The surface covered by this antibody Fv lay mostly along the loops of a SET domain-containing protein from Alphaproteobacteria. It offered a stretch of small residues with accessible backbone, a few hydrophobic side chains and a run of acidic ones.

Here is the target: MAPGWRLSPGVLDTRPMATSSGGTRVEVKTSPLHGRGLFASTDIPAGALLGVYPLLILSHEDTERLKPTRIYHYVFYVDEREEDGAVRAAVAFGEISMCNHSPAANADFYVDAAAETVTLTSRVALKAGDEILIDYEDFADEAI

And here is the starting design: VH: QVQLQESGPGLVKPSQTLSLTCSFSGFSLSDSRVRVGWIRQPSGKGLEWLAYISWRDKTYYNPSLKSRLTISKDTSKNQVSLKITSVTAADTAVYFCARLDSGGEGYWGQGTLVTVSS VL: DIQMTQSTSSLSASVGDRVTITCRASQRVDGSLAWYQQKPGKAVKLLIYYADNLDSGVPSRFSGSGSGTDYTLTISSLQQEDFATYFCQQSLTEHFTFGQGTKLEIK

Predicted structure:
């Protein structure tokens, strides 16, 4: 089972324009961390777009209902309600959901609640076969 | 320029608590998405990571030492502190403060020697 | 926990030599590996991050390579100032672990 991340979305200054159609630069494979992980399938330069993924943003109530379930380990933080701190999480559709955590991450993600997407970009150049890692402690900035 | 400097007691008696402080400049934990923490090196031996604290107040501990470690920060003073309880001679080492950047510890302090002796 | 092994604890070479220092992880770390230089009386210096990226200000004679579990640090033409101990570190997990170090001695 891929190690779940919890409530740690990130935001970048700019959104990448588009994902590639056809061949992909990333693939899901067995990870030495836990279960599955996301890996570079080719050499990738720093700052490259790895993918843009649609999000299903859950209500505060539905987020709470998911907490005891296995799927909660794969969700992205969106925001929290000021009155009581209730969180909205989102499910990403695509391989980013299998992306594992490192505090020394080599990729960045950006949650755009208005666009209902999460974007994945390389932080450094990657070699084919490298595992792609995000920092689960990142969270959305208010601005682009 | 990013700088980190350790301060510590120099000498600690066995069974007591070792307290260390890292003062840093050139960045702020509140404005940087980085972690600051501690690595130690016993004389003539390798490096052992101890703990980090993040800009979100999340703490990370070496699992073999976790029960004895407490890391904390004072963001207004640009300081990170580490306590190690119930010290023994095995805790004698040079203690380094370091900042974890993308891919590794890009900035290190000079280190401070702590000796545990009766 | 991922253990990092540097099988050579000490290495002797002459100025101008090509030197290779190896590091093996007990599990795949797939590029999440850094190299550090420690000289007596000096602060520890990051040389290489993510297996083969040179940190700012590191001379180009240093290079990193490897994948999976096996990694190397190469100094293409050894200089007098390269006398130091070199450590690898995996950064894949939240329990960061270092190799025991390789001391490079200049003949």
């Amino acid at each position: 089972m891929a190690p779940g991340w919890r409530l740690s979305p990130g935001v970048l200054d700019t959104r990448p324009m588009a994902t590639s159609s056809g061949g992909t630069r990333v693939e899901v494979k067995t990870s030495p961390l836990h279960g599955r992980g996301l890996f570079a399938s080719t050499d990738i330069p720093a700052g490259a777009l790895l993918g843009v993924y649609p999000l299903l943003i859950l209500s505060h109530e539905d987020t709470e209902r998911l907490k005891p379930t296995r799927i909660y380990h794969y969700v992205f933080y969106v925001d929290e309600r000021e009155e009581d701190g209730a969180v909205r999480a989102a499910v990403a559709f695509g391989e980013i959901s299998m992306c594992n955590h490192s505090p020394a991450a080599n990729a960045d993600f950006y949650v755009d609640a208005a666009a209902e997407t999460v974007t994945l970009t390389s932080r450094v150049a990657l070699k084919a076969g490298d595992e792609i890692l995000i920092d689960y402690e990142d969270f959305a900035d208010e601005a682009i | 320029q990013v700088q980190l400097q350790e301060s510590g007691p120099g000498l600690v008696k066995p069974s007591q608590t070792l307290s260390l402080t890292c003062s840093f400049s050139g960045f702020s934990l509140s404005d940087s998405r980085v972690r600051v923490g501690w690595i130690r090196q016993p004389s003539g031996k390798g490096l052992e990571w101890l703990a980090y604290i993040s800009w979100r107040d999340k703490t990370y501990y070496n699992p073999s030492l976790k029960s004895r470690l407490t890391i904390s920060k004072d963001t207004s003073k640009n300081q990170v502190s580490l306590k190690i309880t119930s010290v023994t001679a095995a805790d004698t080492a040079v203690y380094f403060c370091a900042r974890l950047d993308s891919g590794g510890e890009g900035y290190w302090g000079q280190g401070t020697l702590v000796t545990v002796s009766s | 926990d991922i253990q990092m092994t540097q099988s050579t604890s000490s290495l002797s070479a002459s100025v101008g030599d090509r030197v290779t220092i190896t590091c093996r992880a007990s599990q795949r770390v797939d590029g999440s590996l850094a190299w550090y230089q420690q000289k007596p009386g000096k602060a520890v210096k990051l040389l290489i991050y993510y297996a083969d990226n040179l940190d700012s200000g590191v001379p180009s004679r240093f290079s990193g390579s490897g994948s999976g579990t096996d990694y190397t640090l190469t100094i293409s033409s050894l200089q007098q100032e390269d006398f130091a101990t070199y450590f690898c570190q995996q950064s894949l997990t939240e329990h960061f672990t270092f190799g025991q170090g390789t001391k490079l001695e200049i003949k």

I'll mark the binder's heavy and light chains with H: and L: and leave target residues without a prefix, numbering sequentially along each chain. All structures and effects came from comparing predicted interfaces, and none was measured.

At the start, the heavy chain's first two CDR loops faced D135, E137, D138 and D141. Both chains gathered around P103, while the light chain also reached A104, V124, K127 and D130. This design was our initial running best, and each mutant was made from, and compared with, the running best of the moment.

We began in CDR-H2 with H:R56Y, which ranked worse. The arginine had rested against E137 and hydrogen-bonded to its backbone. The tyrosine could not be placed reliably, so I can only infer that a long, positive side chain suited this acidic region better than an aromatic ring.

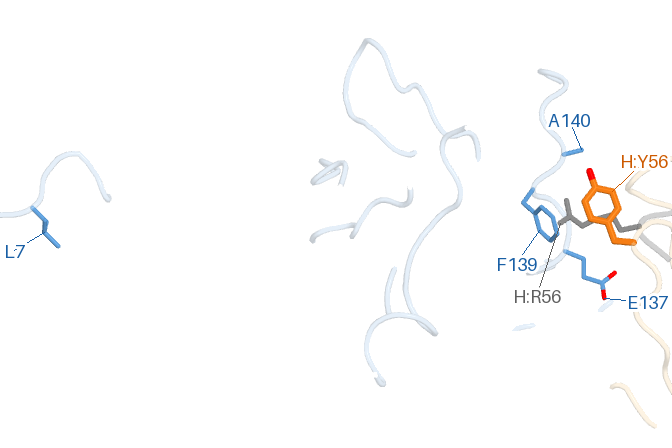
H:R56Y near target L7, E137, F139 and A140, with the old side chain gray, the new one orange and target residues blue. In every panel, a dashed line is a polar contact in that particular model; the text counts only contacts that most of the models share.

H:R56N, at the same position, was also predicted to impair binding. Asparagine can donate hydrogen bonds, but it lacks arginine's reach and charge. Its placement was uncertain too, leaving the loss of those properties a plausible explanation, and the arginine stayed.

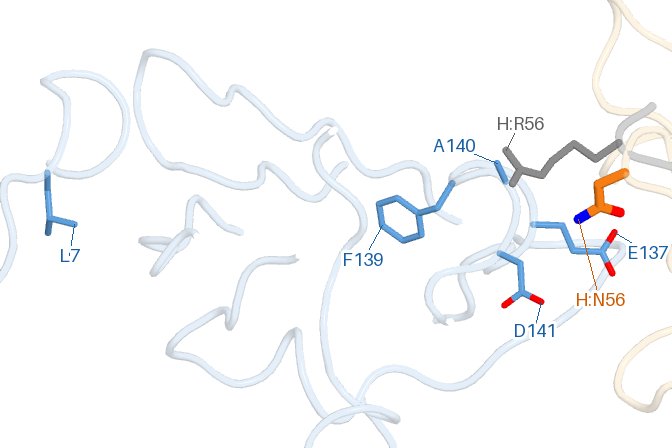
H:R56N with target E137, F139, A140 and D141.

Over in CDR-L1, L:D30N ranked about the same and was not kept. The aspartate had leaned on D130, close to the like charge of E131. The neutral asparagine still met D130, added F39 and formed a backbone-to-backbone hydrogen bond with E131. Although that looked chemically attractive, the new contacts brought no clear advantage.

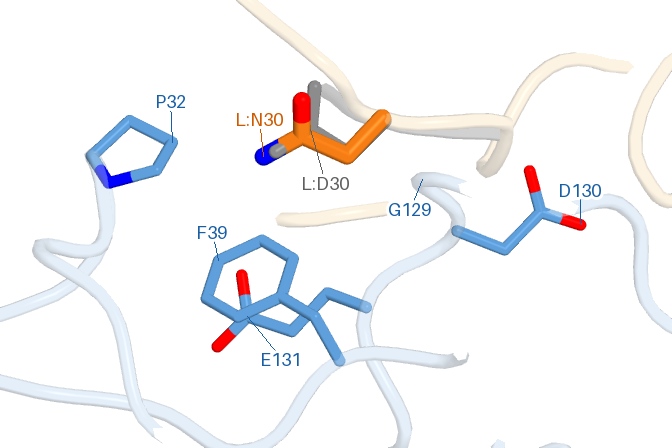
L:D30N with target F39, D130 and E131.

H:Y60K, in CDR-H2, was predicted to improve binding and became the running best. The tyrosine had lain against E137 and hydrogen-bonded to it, whereas the lysine made no lasting contact. Elsewhere, H:Y52 came onto P103, L:D52 settled against K127, and L:N53 bonded to the backbone of A125. The benefit may have come from those adjustments, or from extra positive charge near an acidic surface.

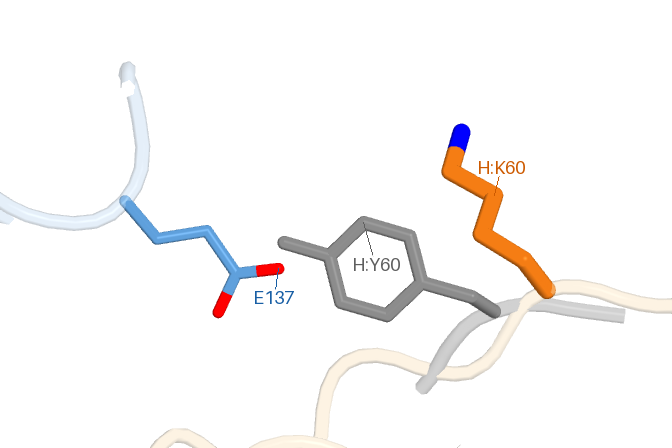
H:Y60K with target E137.

On that background, L:S91M in CDR-L3 left the ranking essentially unchanged. The hydrogen bond to S102 survived, since it used the binder's backbone, and the methionine added packing against A104. However, H:R33 lost its salt bridge to D138, and H:R35 and H:R56 lost hydrogen bonds to the target's backbone. Gains and losses may have cancelled, and the serine remained.

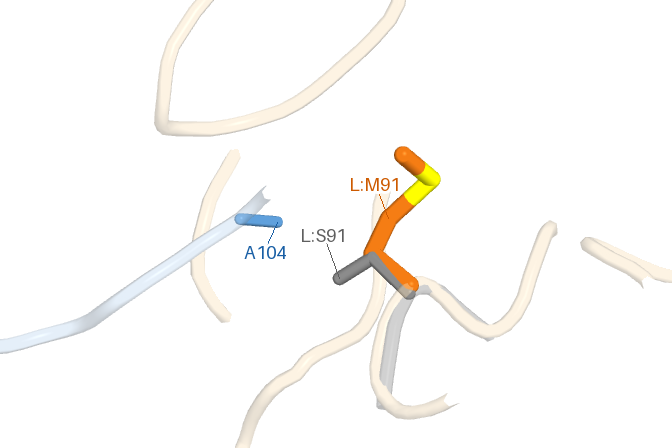
L:S91M with target A104, the old binder overlaid on the new pose.

Next came H:S54R+H:W55S, a pair of CDR-H2 replacements that ranked better. Before, the serine had hydrogen-bonded to E137 and the tryptophan had pressed against it. Now H:R54 formed a salt bridge with D135 and lay along E137, while H:S55 had no stable partner.

The pose shifted as well. H:S102 bonded to R123, and the backbones of L:S91 and L:L92 bonded to target A104 and S102 respectively, though H:R35 gave up its salt bridge to E137 and its hydrogen bond to P103. An arginine among acidic residues makes chemical sense, but neither replacement was tested alone. Both were carried forward.

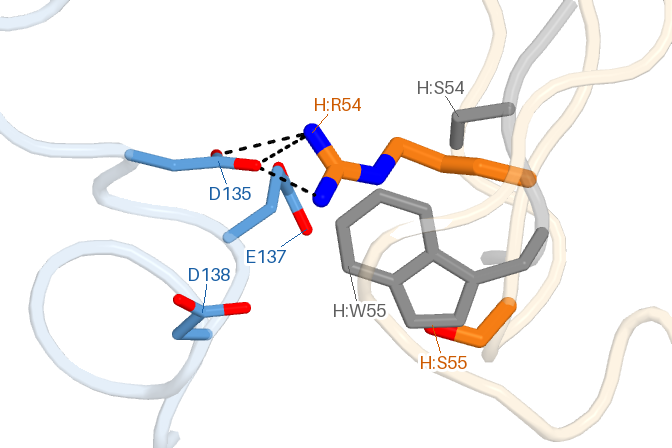
H:S54R+H:W55S with target D135, E137 and D138.

The mutant H:R33G+H:R54S was expected to hurt binding and was set aside. Glycine in CDR-H1 removed a positive charge that now sat near R123, but it only grazed E137. Serine at H:54 surrendered the D135 salt bridge and the packing on E137, merely brushing D138. Those losses may have outweighed any relief from repulsion, although glycine could also have loosened its loop.

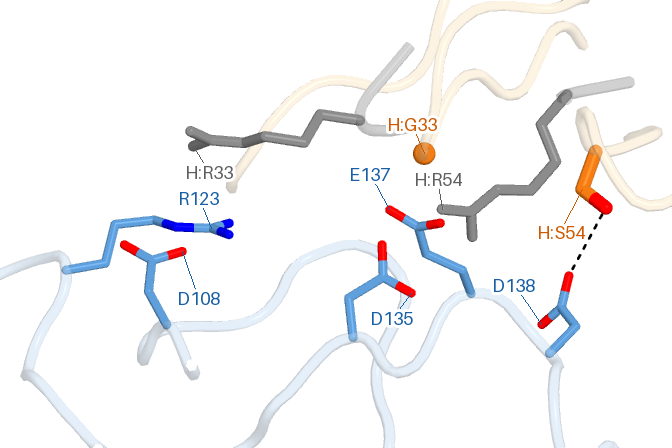
H:R33G+H:R54S with target R123, D135, E137 and D138.

With H:R35T, also in CDR-H1, the design ranked far worse. The arginine had done two jobs, packing against P103 and pairing with D135. The short threonine scarcely reached the proline and made no salt bridge, and the light chain's recently gained backbone bonds to A104 and S102 disappeared. H:Y52 and H:L100 moved onto P103, but apparently could not compensate, so the arginine was retained.

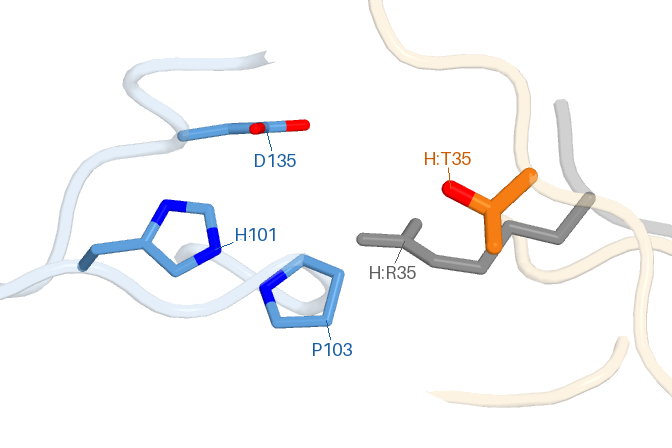
H:R35T with target H101, P103 and D135.

Then L:S32L, in CDR-L1, ranked better and joined the running best. Serine had hardly made contact with A104, whereas leucine packed against it. An alanine's methyl group offers a small nonpolar patch, which the larger hydrophobic side chain probably covered more effectively. H:R35 also recovered its hydrogen bond to the P103 backbone, although L:Y50 lost its packing on A105 and L:S91 its bond to A104.

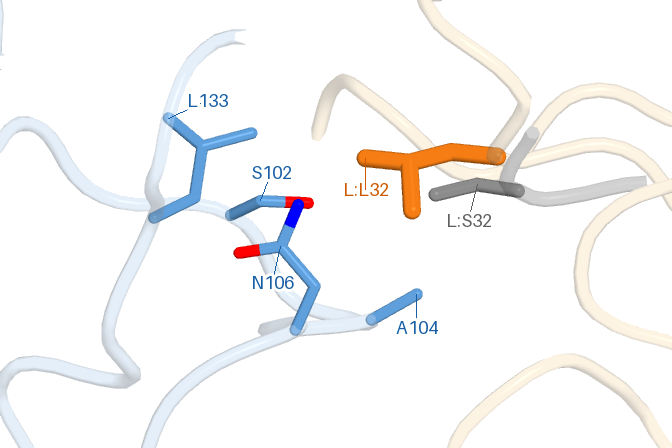
L:S32L with target S102, A104, N106 and L133.

L:D30N came up again, and this time it ranked far worse. By now the aspartate both rested on D130 and hydrogen-bonded to the E131 backbone, despite their negative charges. Asparagine kept only glancing contacts with E131 and L133, and was discarded. Remember that earlier it had held on to D130 and E131. Its effect therefore seemed to depend on whether the surrounding pose let it preserve that grip.

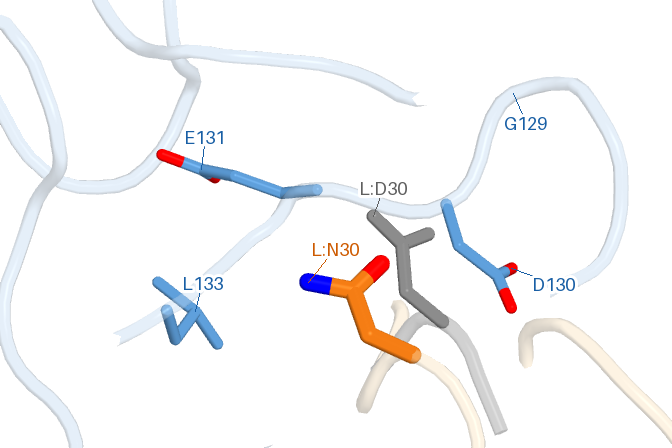
L:D30N with target G129, D130, E131 and L133.

For H:S32T in CDR-H1, predicted binding stayed about level. The serine had hydrogen-bonded to D138 and the F139 backbone while lying against F139. Threonine traded these for a hydrogen bond to E137, and L:R28 gained one to the G129 backbone. The hydroxyl may simply have found another partner, and the replacement was not adopted.

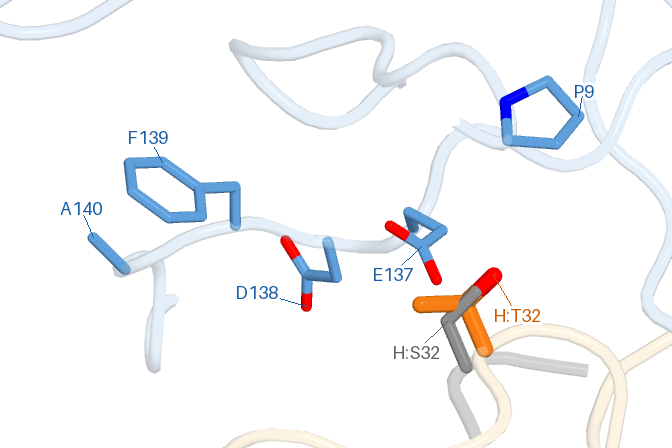
H:S32T with target E137, D138 and F139.

In CDR-L3, L:E94Y was predicted to impair binding severely. The glutamate had hydrogen-bonded to H101 and sat against P103. Tyrosine lost the bond and only skimmed the proline, while the pose shifted and L:D30 no longer packed against D130. I would infer that a flexible carboxylate fitted beside the histidine in a way the bulky ring could not. The glutamate stayed.

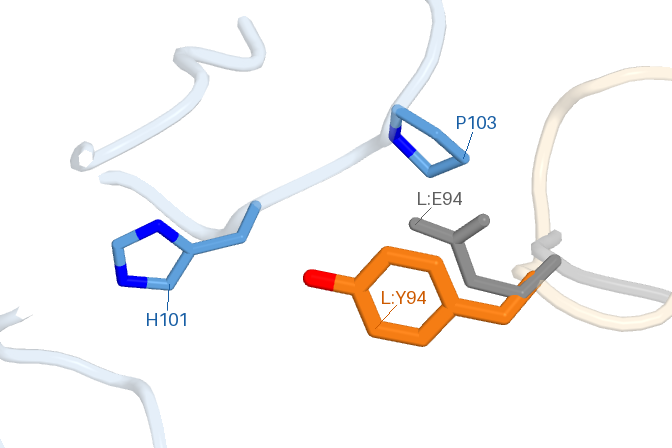
L:E94Y with target H101 and P103.

The combination H:S32T+L:D30N ranked far worse than the running best and was dropped. The threonine held none of the serine's contacts with D138 and F139, the asparagine again barely reached E131 and L133, and framework residue L:G66 lost its backbone bond to K127. Given the two single mutants on this background, L:D30N probably accounted for most of the decline.

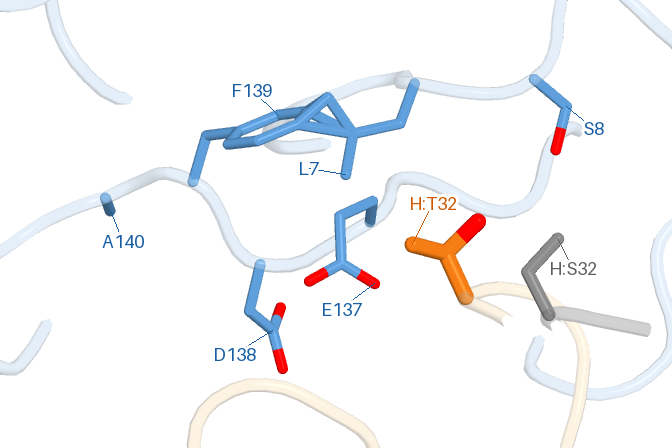
The H:S32T replacement of this pair, with target E137, D138, F139 and A140.

L:Y50F, in CDR-L2, was expected to hurt binding. Phenylalanine kept the packing against A104 and V124 and extended it to A105 and N106. Without the hydroxyl, however, the hydrogen bonds to the A104 and A105 backbone were gone. Those bonds appeared to be worth more than the added packing, and the tyrosine kept its place.

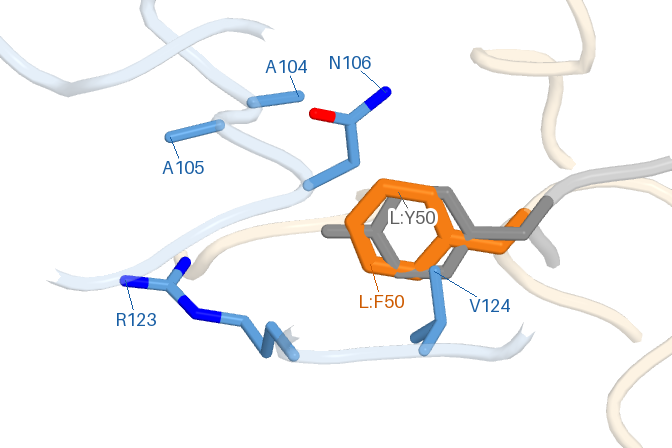
L:Y50F with target A104, A105, N106 and V124.

Back in CDR-L1, L:R28S ranked worse and was left behind. The arginine had only just touched G129, and the serine had no persistent contact, so the local picture explained little. L:Y50 did lose its hydrogen bond to the A104 backbone, which suggested an indirect effect.

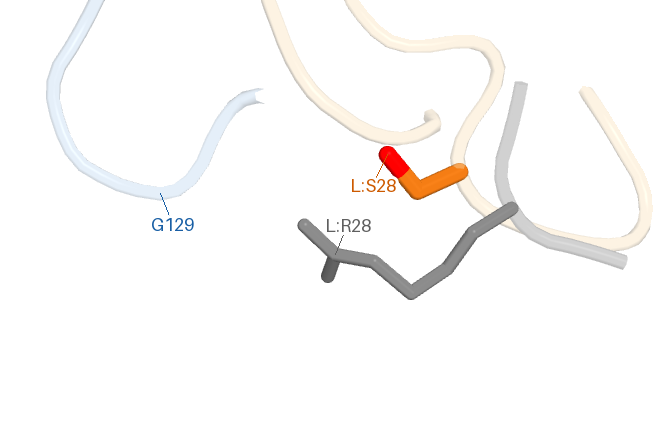
L:R28S with target G129.

The best design overall thus carried H:S54R+H:W55S+H:Y60K+L:S32L. It ranked far better than the start, and its interface was predicted with moderate confidence.

Here is its sequence: VH: QVQLQESGPGLVKPSQTLSLTCSFSGFSLSDSRVRVGWIRQPSGKGLEWLAYIRSRDKTKYNPSLKSRLTISKDTSKNQVSLKITSVTAADTAVYFCARLDSGGEGYWGQGTLVTVSS VL: DIQMTQSTSSLSASVGDRVTITCRASQRVDGLLAWYQQKPGKAVKLLIYYADNLDSGVPSRFSGSGSGTDYTLTISSLQQEDFATYFCQQSLTEHFTFGQGTKLEIK

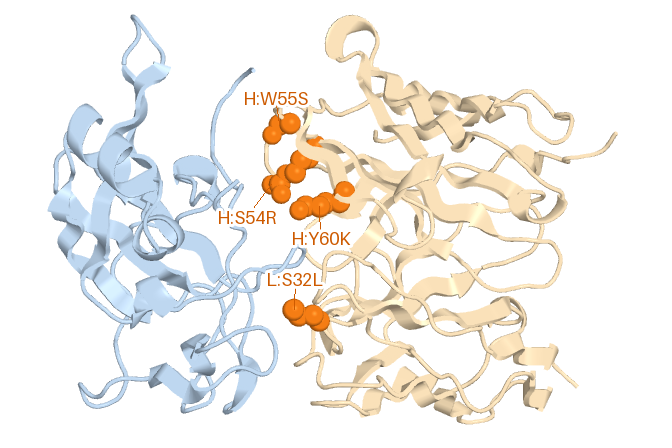
The whole final complex, with the target pale blue, the binder pale orange and side chains that differ from the start as orange spheres.

So what did this target want from a binder? On the acidic side, the predictions favored long, positive side chains: H:R35 spanning P103 and D135, arginine at H:56, and H:R54 reaching D135 and E137, with the caveat that it arrived together with H:S55. They also preferred lysine to tyrosine at H:60, even without a direct contact.

Along H101 to A105, they favored close packing combined with specific hydrogen bonds. That meant a hydrophobic leucine at L:32 against A104, a tyrosine at L:50 whose hydroxyl could reach the backbone, and a glutamate at L:94 for H101. In the final pose, L:30 was better as aspartate despite its acidic neighbors, and L:28 as arginine, while H:32 and L:91 each tolerated the one alternative tried.

The predictions argued against shortening the arginines, putting tyrosine at H:56 or L:94, and giving up a hydrogen bond to the target's backbone at L:50 or L:30 for the sake of more packing or less apparent charge repulsion.